Client: The target is a UPF0033 domain-containing protein from Mesotoga, possibly one domain of it, and the binder is a nanobody.

Target: MKPDQLLDMRGESCPIPDIQARKTLENISPGEVLLVIVDYPLSGERIPVSIHKEGHEIIKKIADKYGDIKIYIRRRQNA

Starting nanobody: QVQLVESGGGLVQTGGSLRLSCAASGRTFSIRLMGWFRQAPGKEREFVSSILLSYGIPFYANSVKGRFTISRDNAKNTVYLQMNSLKAEDTAVYYCAAAGRRITLVSGPEEYDYWGQGTQVTVSS

A model of the two together, with the target as the first chain:
């Protein structure tokens, strides 16, 4: 998967990564793919829920053995 | 305290290829993202490409997708930009840039803390 934009929130805890993910998605073009990286487990669970509620697509979520969670999100189309 | 040194610029014909290198030195452990911007005369500095060093994940401006490839060699603290199918519009000074902290927009020059001196790329028609 080739993302178009990056939000690297490693070192941050809730709610900062969730807030920033929603903000960043509004500032990228419809159909663009944002890669969000977090290392706080609750952020990895909350961000997909928040993003889905706003109509964006969660393409995939990958957790690795080092505690990083990569979330690939496609910016929704405008209404 | 990070120093960035570009190399590999030059003169090339339309359709040709060049490979740029950027070597980082100093406190390189703090760098998360390295990449390239370019500036043509009379224009603003524009994003070309960057790579997230930890995972090797690349990012590209739409104008260069499919033609340019960014890569890294973390052991040498070096990134490379392979530029293929060059066009006159690619003529610019190419600057290496590096960011060490939180990244919210890879295409924003304000996200980058360190900059090289630039290397000229000239594409003749």
């Amino acid at each position: 998967m080739k993302p178009d934009q990056l939000l690297d929130m490693r070192g941050e805890s809730c709610p900062i990564p969730d807030i920033q993910a929603r903000k960043t998605l509004e500032n990228i073009s419809p159909g663009e793919v944002l890669l969000v990286i977090v290392d706080y487990p609750l952020s990895g669970e909350r961000i997909p829920v928040s993003i889905h509620k706003e109509g964006h697509e969660i393409i995939k979520k990958i957790a690795d053995k080092y505690g990083d969670i990569k979330i690939y999100i496609r910016r929704r189309q405008n209404a | 305290q990070v120093q960035l040194v570009e190399s590999g610029g030059g003169l090339v014909q339309t359709g040709g290829s060049l490979r740029l290198s950027c070597a980082a030195s100093g406190r390189t452990f703090s760098i998360r993202l390295m990449g390239w911007f370019r500036q043509a005369p009379g224009k603003e500095r524009e994003f070309v490409s960057s790579i997230l060093l930890s995972y090797g994940i690349p990012f590209y401006a739409n104008s260069v997708k499919g033609r340019f490839t960014i890569s890294r060699d973390n052991a040498k603290n070096t990134v490379y930009l392979q530029m293929n199918s060059l066009k006159a519009e690619d003529t610019a000074v190419y600057y290496c840039a590096a960011a060490g902290r939180r990244i919210t927009l890879v295409s924003g020059p304000e996200e980058y803390d360190y900059w090289g001196q630039g290397t000229q790329v000239t594409v003749s028609s």

Where is the site?

Consultant: It centres on a strand near the target's N-terminus, carrying Gln5, Leu6 and Asp8, and takes in nearby loops, strands and a helix. Numbering is sequential along each chain, not an antibody scheme. All structures and outcomes here are computed, not measured.

Client: The first trial changes binder Phe29 to Ser. Does this variant improve binding?

Consultant: No; predicted binding is about the same. Neither side chain at this CDR1 position makes lasting contact with the target, which probably explains why the ring is dispensable. The starting design remains the running best.

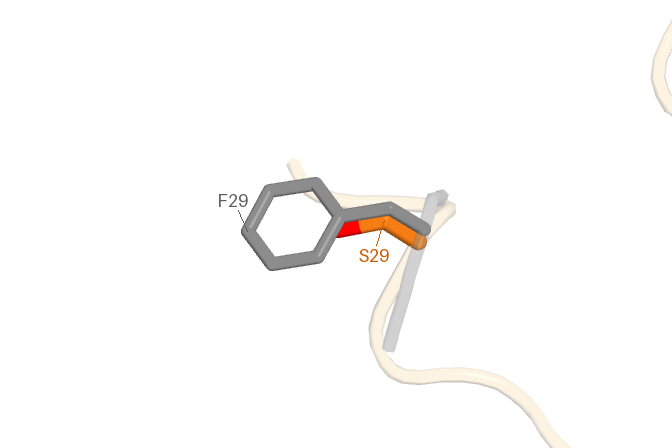
Phe29 to Ser, with the old side chain gray and the new one orange; target residues, blue in close-ups, are too distant to appear. The close-ups each come from a single predicted structure, whose polar contacts are dashed; some don't hold up in repeat predictions, and the text doesn't count them.

Client: Is the binder improved by Ser54 to Gln, in CDR2?

Consultant: It appears not; the prediction hardly changes. Serine hydrogen-bonds to target Arg10, and the longer glutamine does the same job. The mutation is not kept.

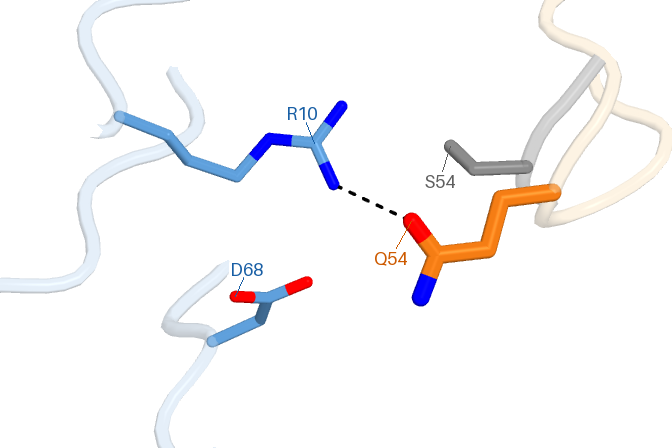
Ser54 to Gln, with target Arg10 and Asp68.

Client: How would you characterise the impact of Ser54 to Ile on the bound state?

Consultant: The modelled bound state is greatly destabilised. No reliable pose emerges, so the new contacts are unknown. Isoleucine's side chain cannot hydrogen-bond, which suggests that target Arg10 needs a polar partner here.

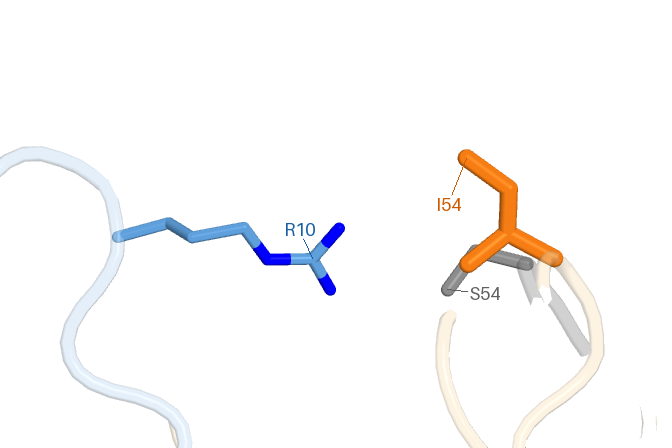
Ser54 to Ile, with target Arg10.

Client: Does the Leu52 to Ile variant, also in CDR2, represent an improvement?

Consultant: No, a predicted regression. Both residues rest against target Leu6, so the contacts do not explain it. Branching nearer the backbone may simply fit less well.

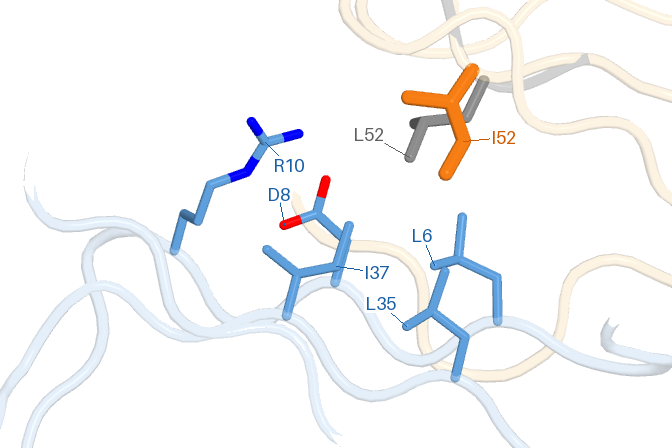
Leu52 to Ile, with target Leu6, Asp8, Arg10, Leu35 and Ile37.

Client: Is the binder improved by Leu52 to Tyr?

Consultant: It appears not; predicted binding worsens. Tyrosine keeps the contact with target Leu6, reaches Asp8 and Ile37, and hydrogen-bonds to Asp8 and Arg10. Binder Arg32 also settles against Asp8. Perhaps accommodating the ring and burying its hydroxyl costs more than these contacts repay.

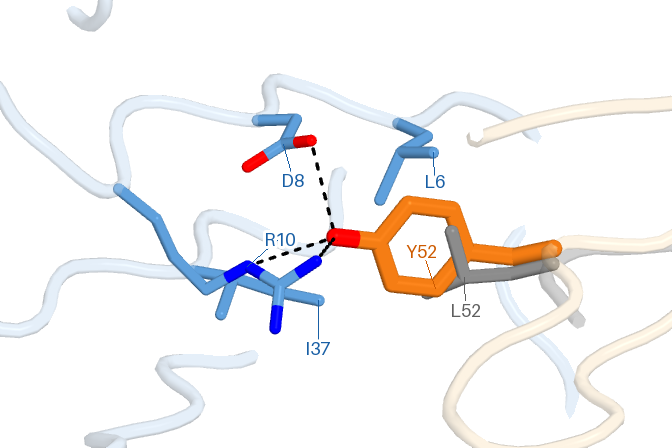
Leu52 to Tyr, with target Leu6, Asp8, Arg10 and Ile37.

Client: How do Arg102 to Asn and Ser107 to Phe, together in CDR3, affect the bound state?

Consultant: It is predicted to be destabilised. Asn102 lies against target Met9, as arginine does, and adds a hydrogen bond to Glu12. Phe107 presses on target Gln5, which serine only grazes. These contacts offer no clear cause, and neither mutation can be blamed alone.

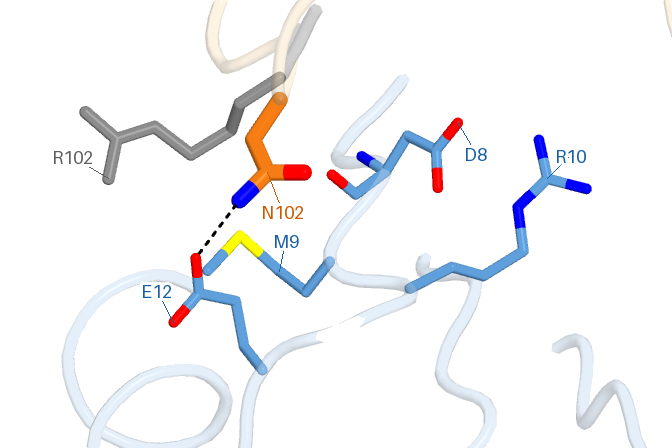
Arg102 to Asn, with target Asp8, Met9, Arg10 and Glu12.

Client: Does Thr104 to Ala, in CDR3, improve binding?

Consultant: Yes, a predicted improvement, and it becomes the running best. Threonine sits against target Leu7, whereas alanine only brushes Leu6, Leu7 and Thr24. Meanwhile, binder Arg32 gains packing against target Asp8, and binder Ser107 a hydrogen bond to Gln5. A smaller side chain may let the loop seat better along the strand.

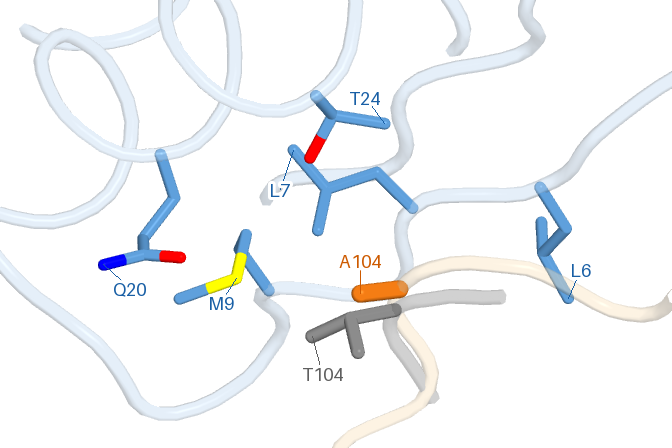
Thr104 to Ala, with target Leu6, Leu7, Met9, Gln20 and Thr24.

Client: Is that binder improved by Ser54 to Asp?

Consultant: It appears so; predicted binding strengthens. The hydrogen bond to target Arg10 becomes a salt bridge, which seems to outweigh having the target's negative Asp68 nearby. The running best now carries Asp54 and Ala104.

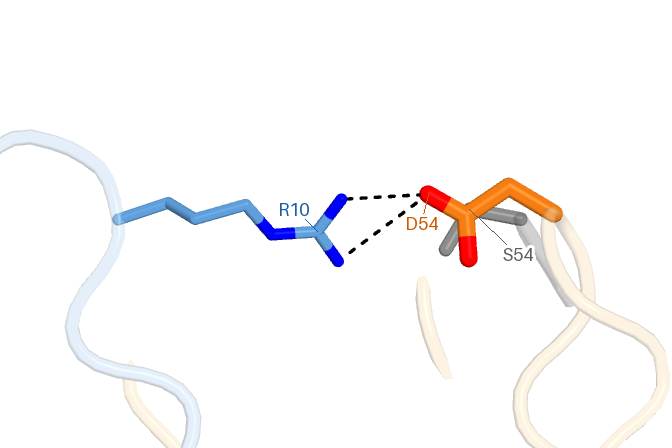
Ser54 to Asp, with target Arg10.

Client: How would you characterise the impact of Arg102 to Asn with Ser107 to Asn?

Consultant: The modelled bound state is stabilised, and both mutations join the running best. Arg102, which by this stage forms a salt bridge with target Glu12, gives way to an asparagine that hydrogen-bonds to it. Asn107 hydrogen-bonds to target Gln5, where serine's contact has become faint again.

Binder Val106 loses its packing against Gln5, but Ile103 gains packing against target Asp8, and binder Leu105 forms a backbone hydrogen bond with target Leu6. Closer pairing with the strand may explain the gain. Asparagine may suit position 107 better than phenylalanine, though the two paired trials begin from different designs and isolate neither mutation.

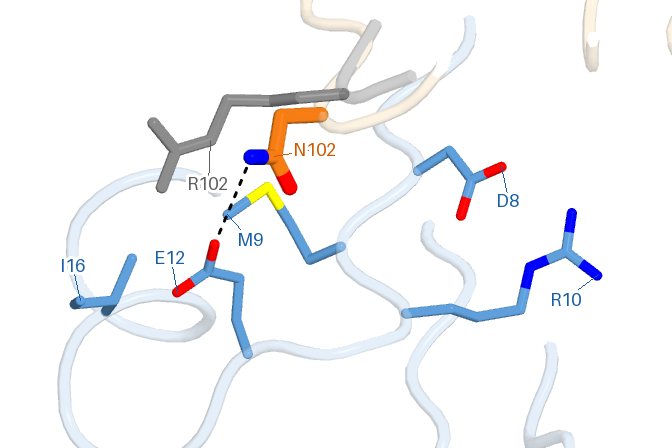
Arg102 to Asn, with target Asp8, Met9, Arg10, Glu12 and Ile16.

Client: Does the Val106 to Tyr variant represent an improvement?

Consultant: No, a large predicted regression. This CDR3 valine lies against target Leu6 while its backbone hydrogen-bonds to Gln5. The tyrosine variant cannot be placed with confidence; plausibly the ring is too bulky so near the strand.

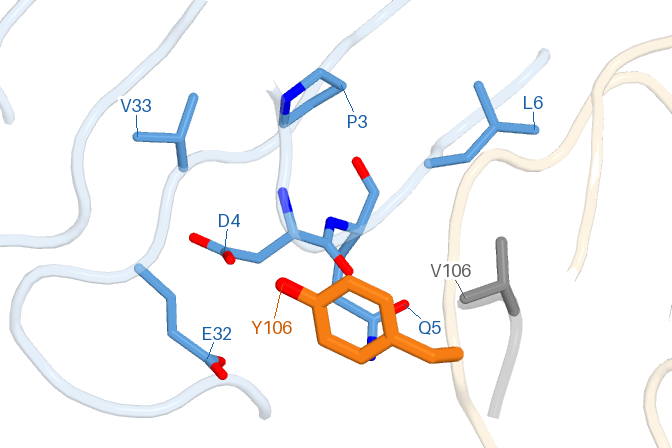
Val106 to Tyr, laid onto the earlier design's pose, with target Pro3, Asp4, Gln5, Leu6, Glu32 and Val33.

Client: Is the binder improved by Leu52 to Tyr, this time on the present running best?

Consultant: It appears not; predicted binding worsens sharply. Tyrosine again adds target Asp8 and Ile37 to leucine's contact with Leu6, and hydrogen-bonds to Asp8 and Arg10. Binder Asp54 even ceases to sit near target Asp68. The contacts look favorable and leave the loss unexplained, though a poor fit for the ring would agree with both trials.

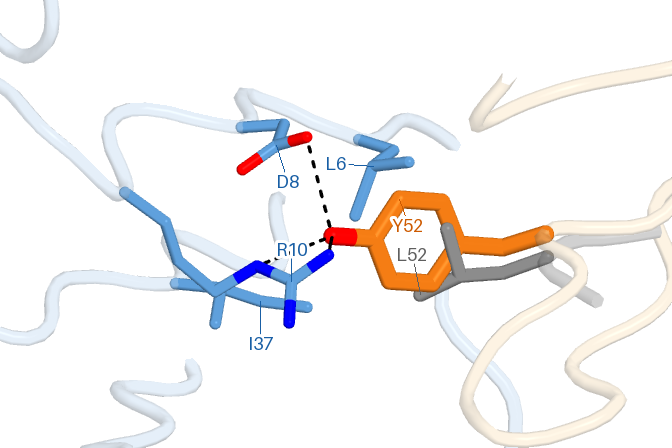
Leu52 to Tyr in the later design, with target Leu6, Asp8, Arg10 and Ile37.

Client: What do Leu52 to Ile and Tyr55 to Phe together do to the bound state?

Consultant: They are predicted to destabilise it. Position 52 still meets target Leu6. Tyr55, in CDR2, hydrogen-bonds to target Asp64 and Asp68 and leans on Asp68 and Lys70; phenylalanine touches Ile37 and Asp68 without those bonds. Losing the hydroxyl may hurt, but Ile52 alone is unfavorable in the earlier trial, so the share of Phe55 is uncertain.

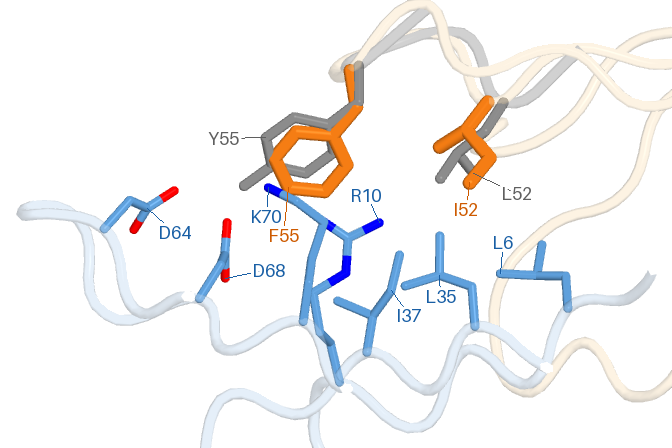
Leu52 to Ile and Tyr55 to Phe, with target residues including Leu6, Ile37, Asp64, Asp68 and Lys70.

Client: Does Asn102 to Gly improve binding?

Consultant: No; predicted binding is neither clearly better nor worse. Glycine gives up the hydrogen bond to target Glu12 and only skims Asp8 and Met9, while binder Tyr55 loses contact with target Lys70. The side chain at 102 therefore seems to contribute little. The running best keeps Asn102.

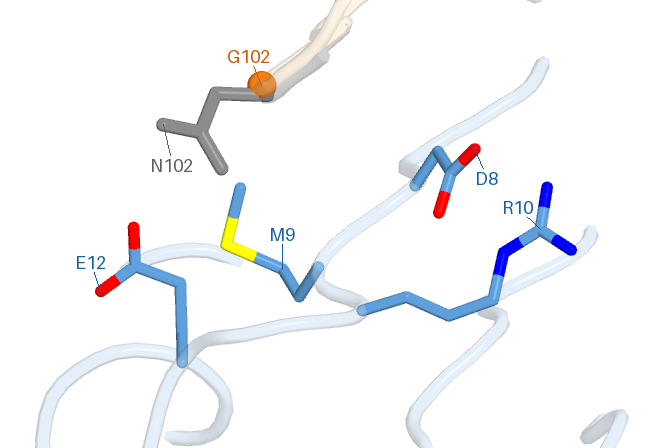
Asn102 to Gly, with target Asp8, Met9, Arg10 and Glu12.

Client: Is the binder improved by Ile103 to Glu, in CDR3?

Consultant: It appears not; predicted binding is far worse. Isoleucine covers target Leu6 and Asp8 and pairs with the Asp8 backbone, whereas glutamate holds no stable contact. The loop rearranges: binder Asn102 leaves target Glu12 for Leu7 and the Asp8 backbone, and binder Leu105 trades target Thr24 and its backbone bond with Leu6 for Ile28. A negative charge probably suits neither the nonpolar Leu6 nor the acidic Asp8.

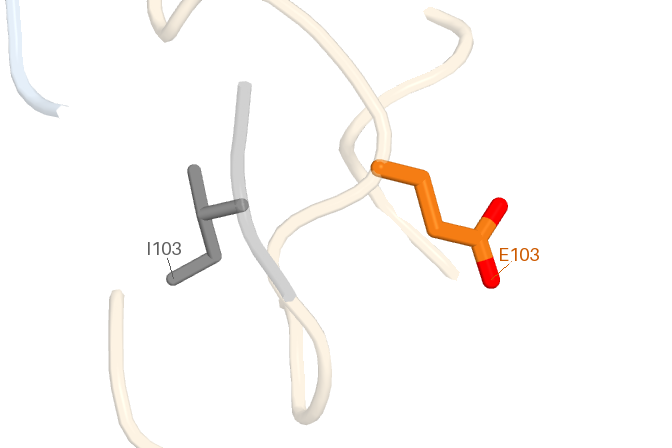
Ile103 to Glu, with the old binder laid onto the new pose and no target residue near enough to draw.

Client: How would you characterise the impact of Asp54 to Met with Val106 to Thr?

Consultant: The modelled bound state is greatly destabilised, with no dependable pose. Methionine cannot keep the salt bridge to target Arg10, and threonine brings a hydroxyl to where valine meets target Leu6. Either or both could be responsible.

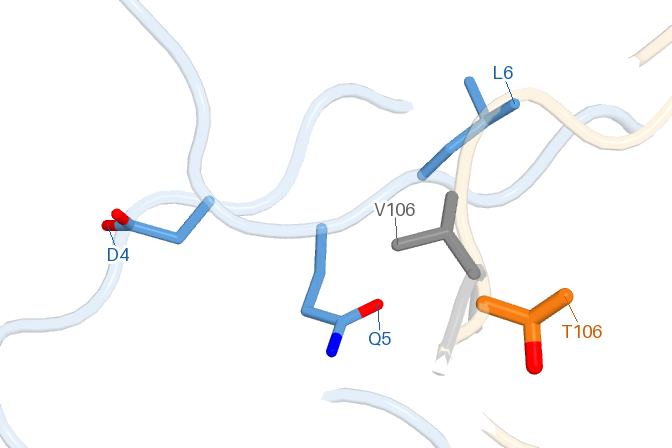
Val106 to Thr, laid onto the earlier design's pose, with target Asp4, Gln5 and Leu6.

Client: Does the variant with Arg32 to Tyr and Ile103 to Val represent an improvement?

Consultant: No, a predicted regression. Arg32, in CDR1, forms a salt bridge with target Asp8 despite the positive Arg10 nearby; tyrosine finds no lasting partner. Val103 keeps the backbone bond to Asp8 but loses isoleucine's packing against target Leu6 and Asp8. Binder Asn102 also loses its bond to target Glu12. Lost charge pairing and lost packing may both matter.

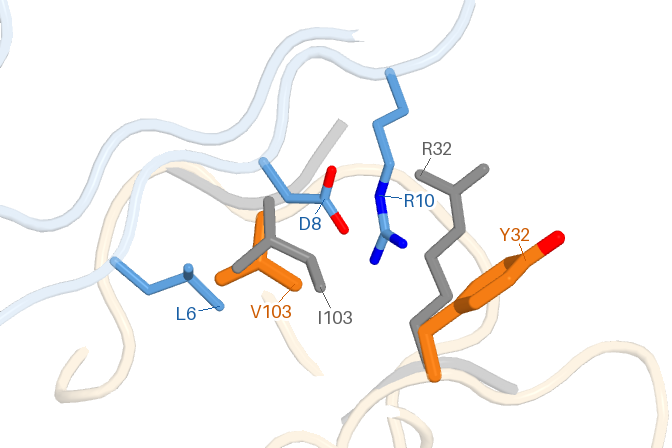
Arg32 to Tyr and Ile103 to Val, with target Leu6, Asp8 and Arg10.

Client: Which design is best overall?

Consultant: The one combining Ser54 to Asp, Arg102 to Asn, Thr104 to Ala and Ser107 to Asn. It is predicted to bind far better than the start, and its interface is modelled with confidence.

Final nanobody: QVQLVESGGGLVQTGGSLRLSCAASGRTFSIRLMGWFRQAPGKEREFVSSILLDYGIPFYANSVKGRFTISRDNAKNTVYLQMNSLKAEDTAVYYCAAAGRNIALVNGPEEYDYWGQGTQVTVSS

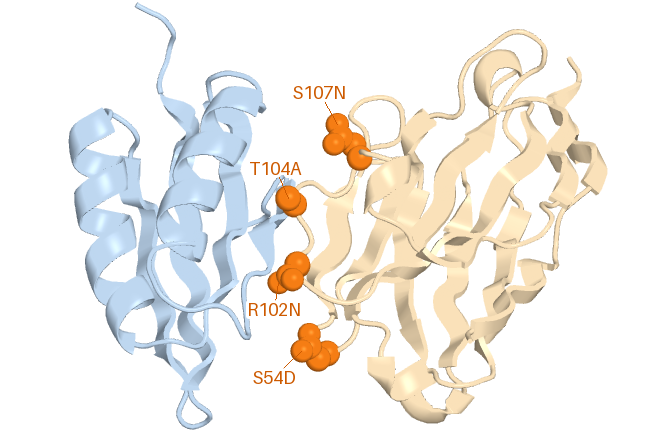
The final complex, with the target pale blue, the binder pale orange and side chains that differ from the start as orange spheres.

Client: What does this target want from a binder?

Consultant: The predictions favor a CDR3 that pairs with the target's strand, through backbone bonds from binder Ile103 and Leu105 to target Asp8 and Leu6. They prefer a small alanine at 104, and the asparagines at 102 and 107 help as a pair, though 102 tolerates glycine. Around target Leu6 they favor nonpolar side chains of fitting shape: binder Leu52, Ile103 and Val106.

Among the charged contacts, they favor an acid at 54 facing target Arg10. Binder Arg32, facing Asp8, and Tyr55, facing Asp64 and Asp68, seem worth keeping, though neither is changed alone. Binder Ile57 and Phe59 add packing and Lys65 pairs with target Asp4, but these go untested.

The predictions argue against nonpolar residues at 54, tyrosine at 52 or 106, isoleucine at 52 and an acid at 103. Extra contacts alone are no reason to expect tighter binding.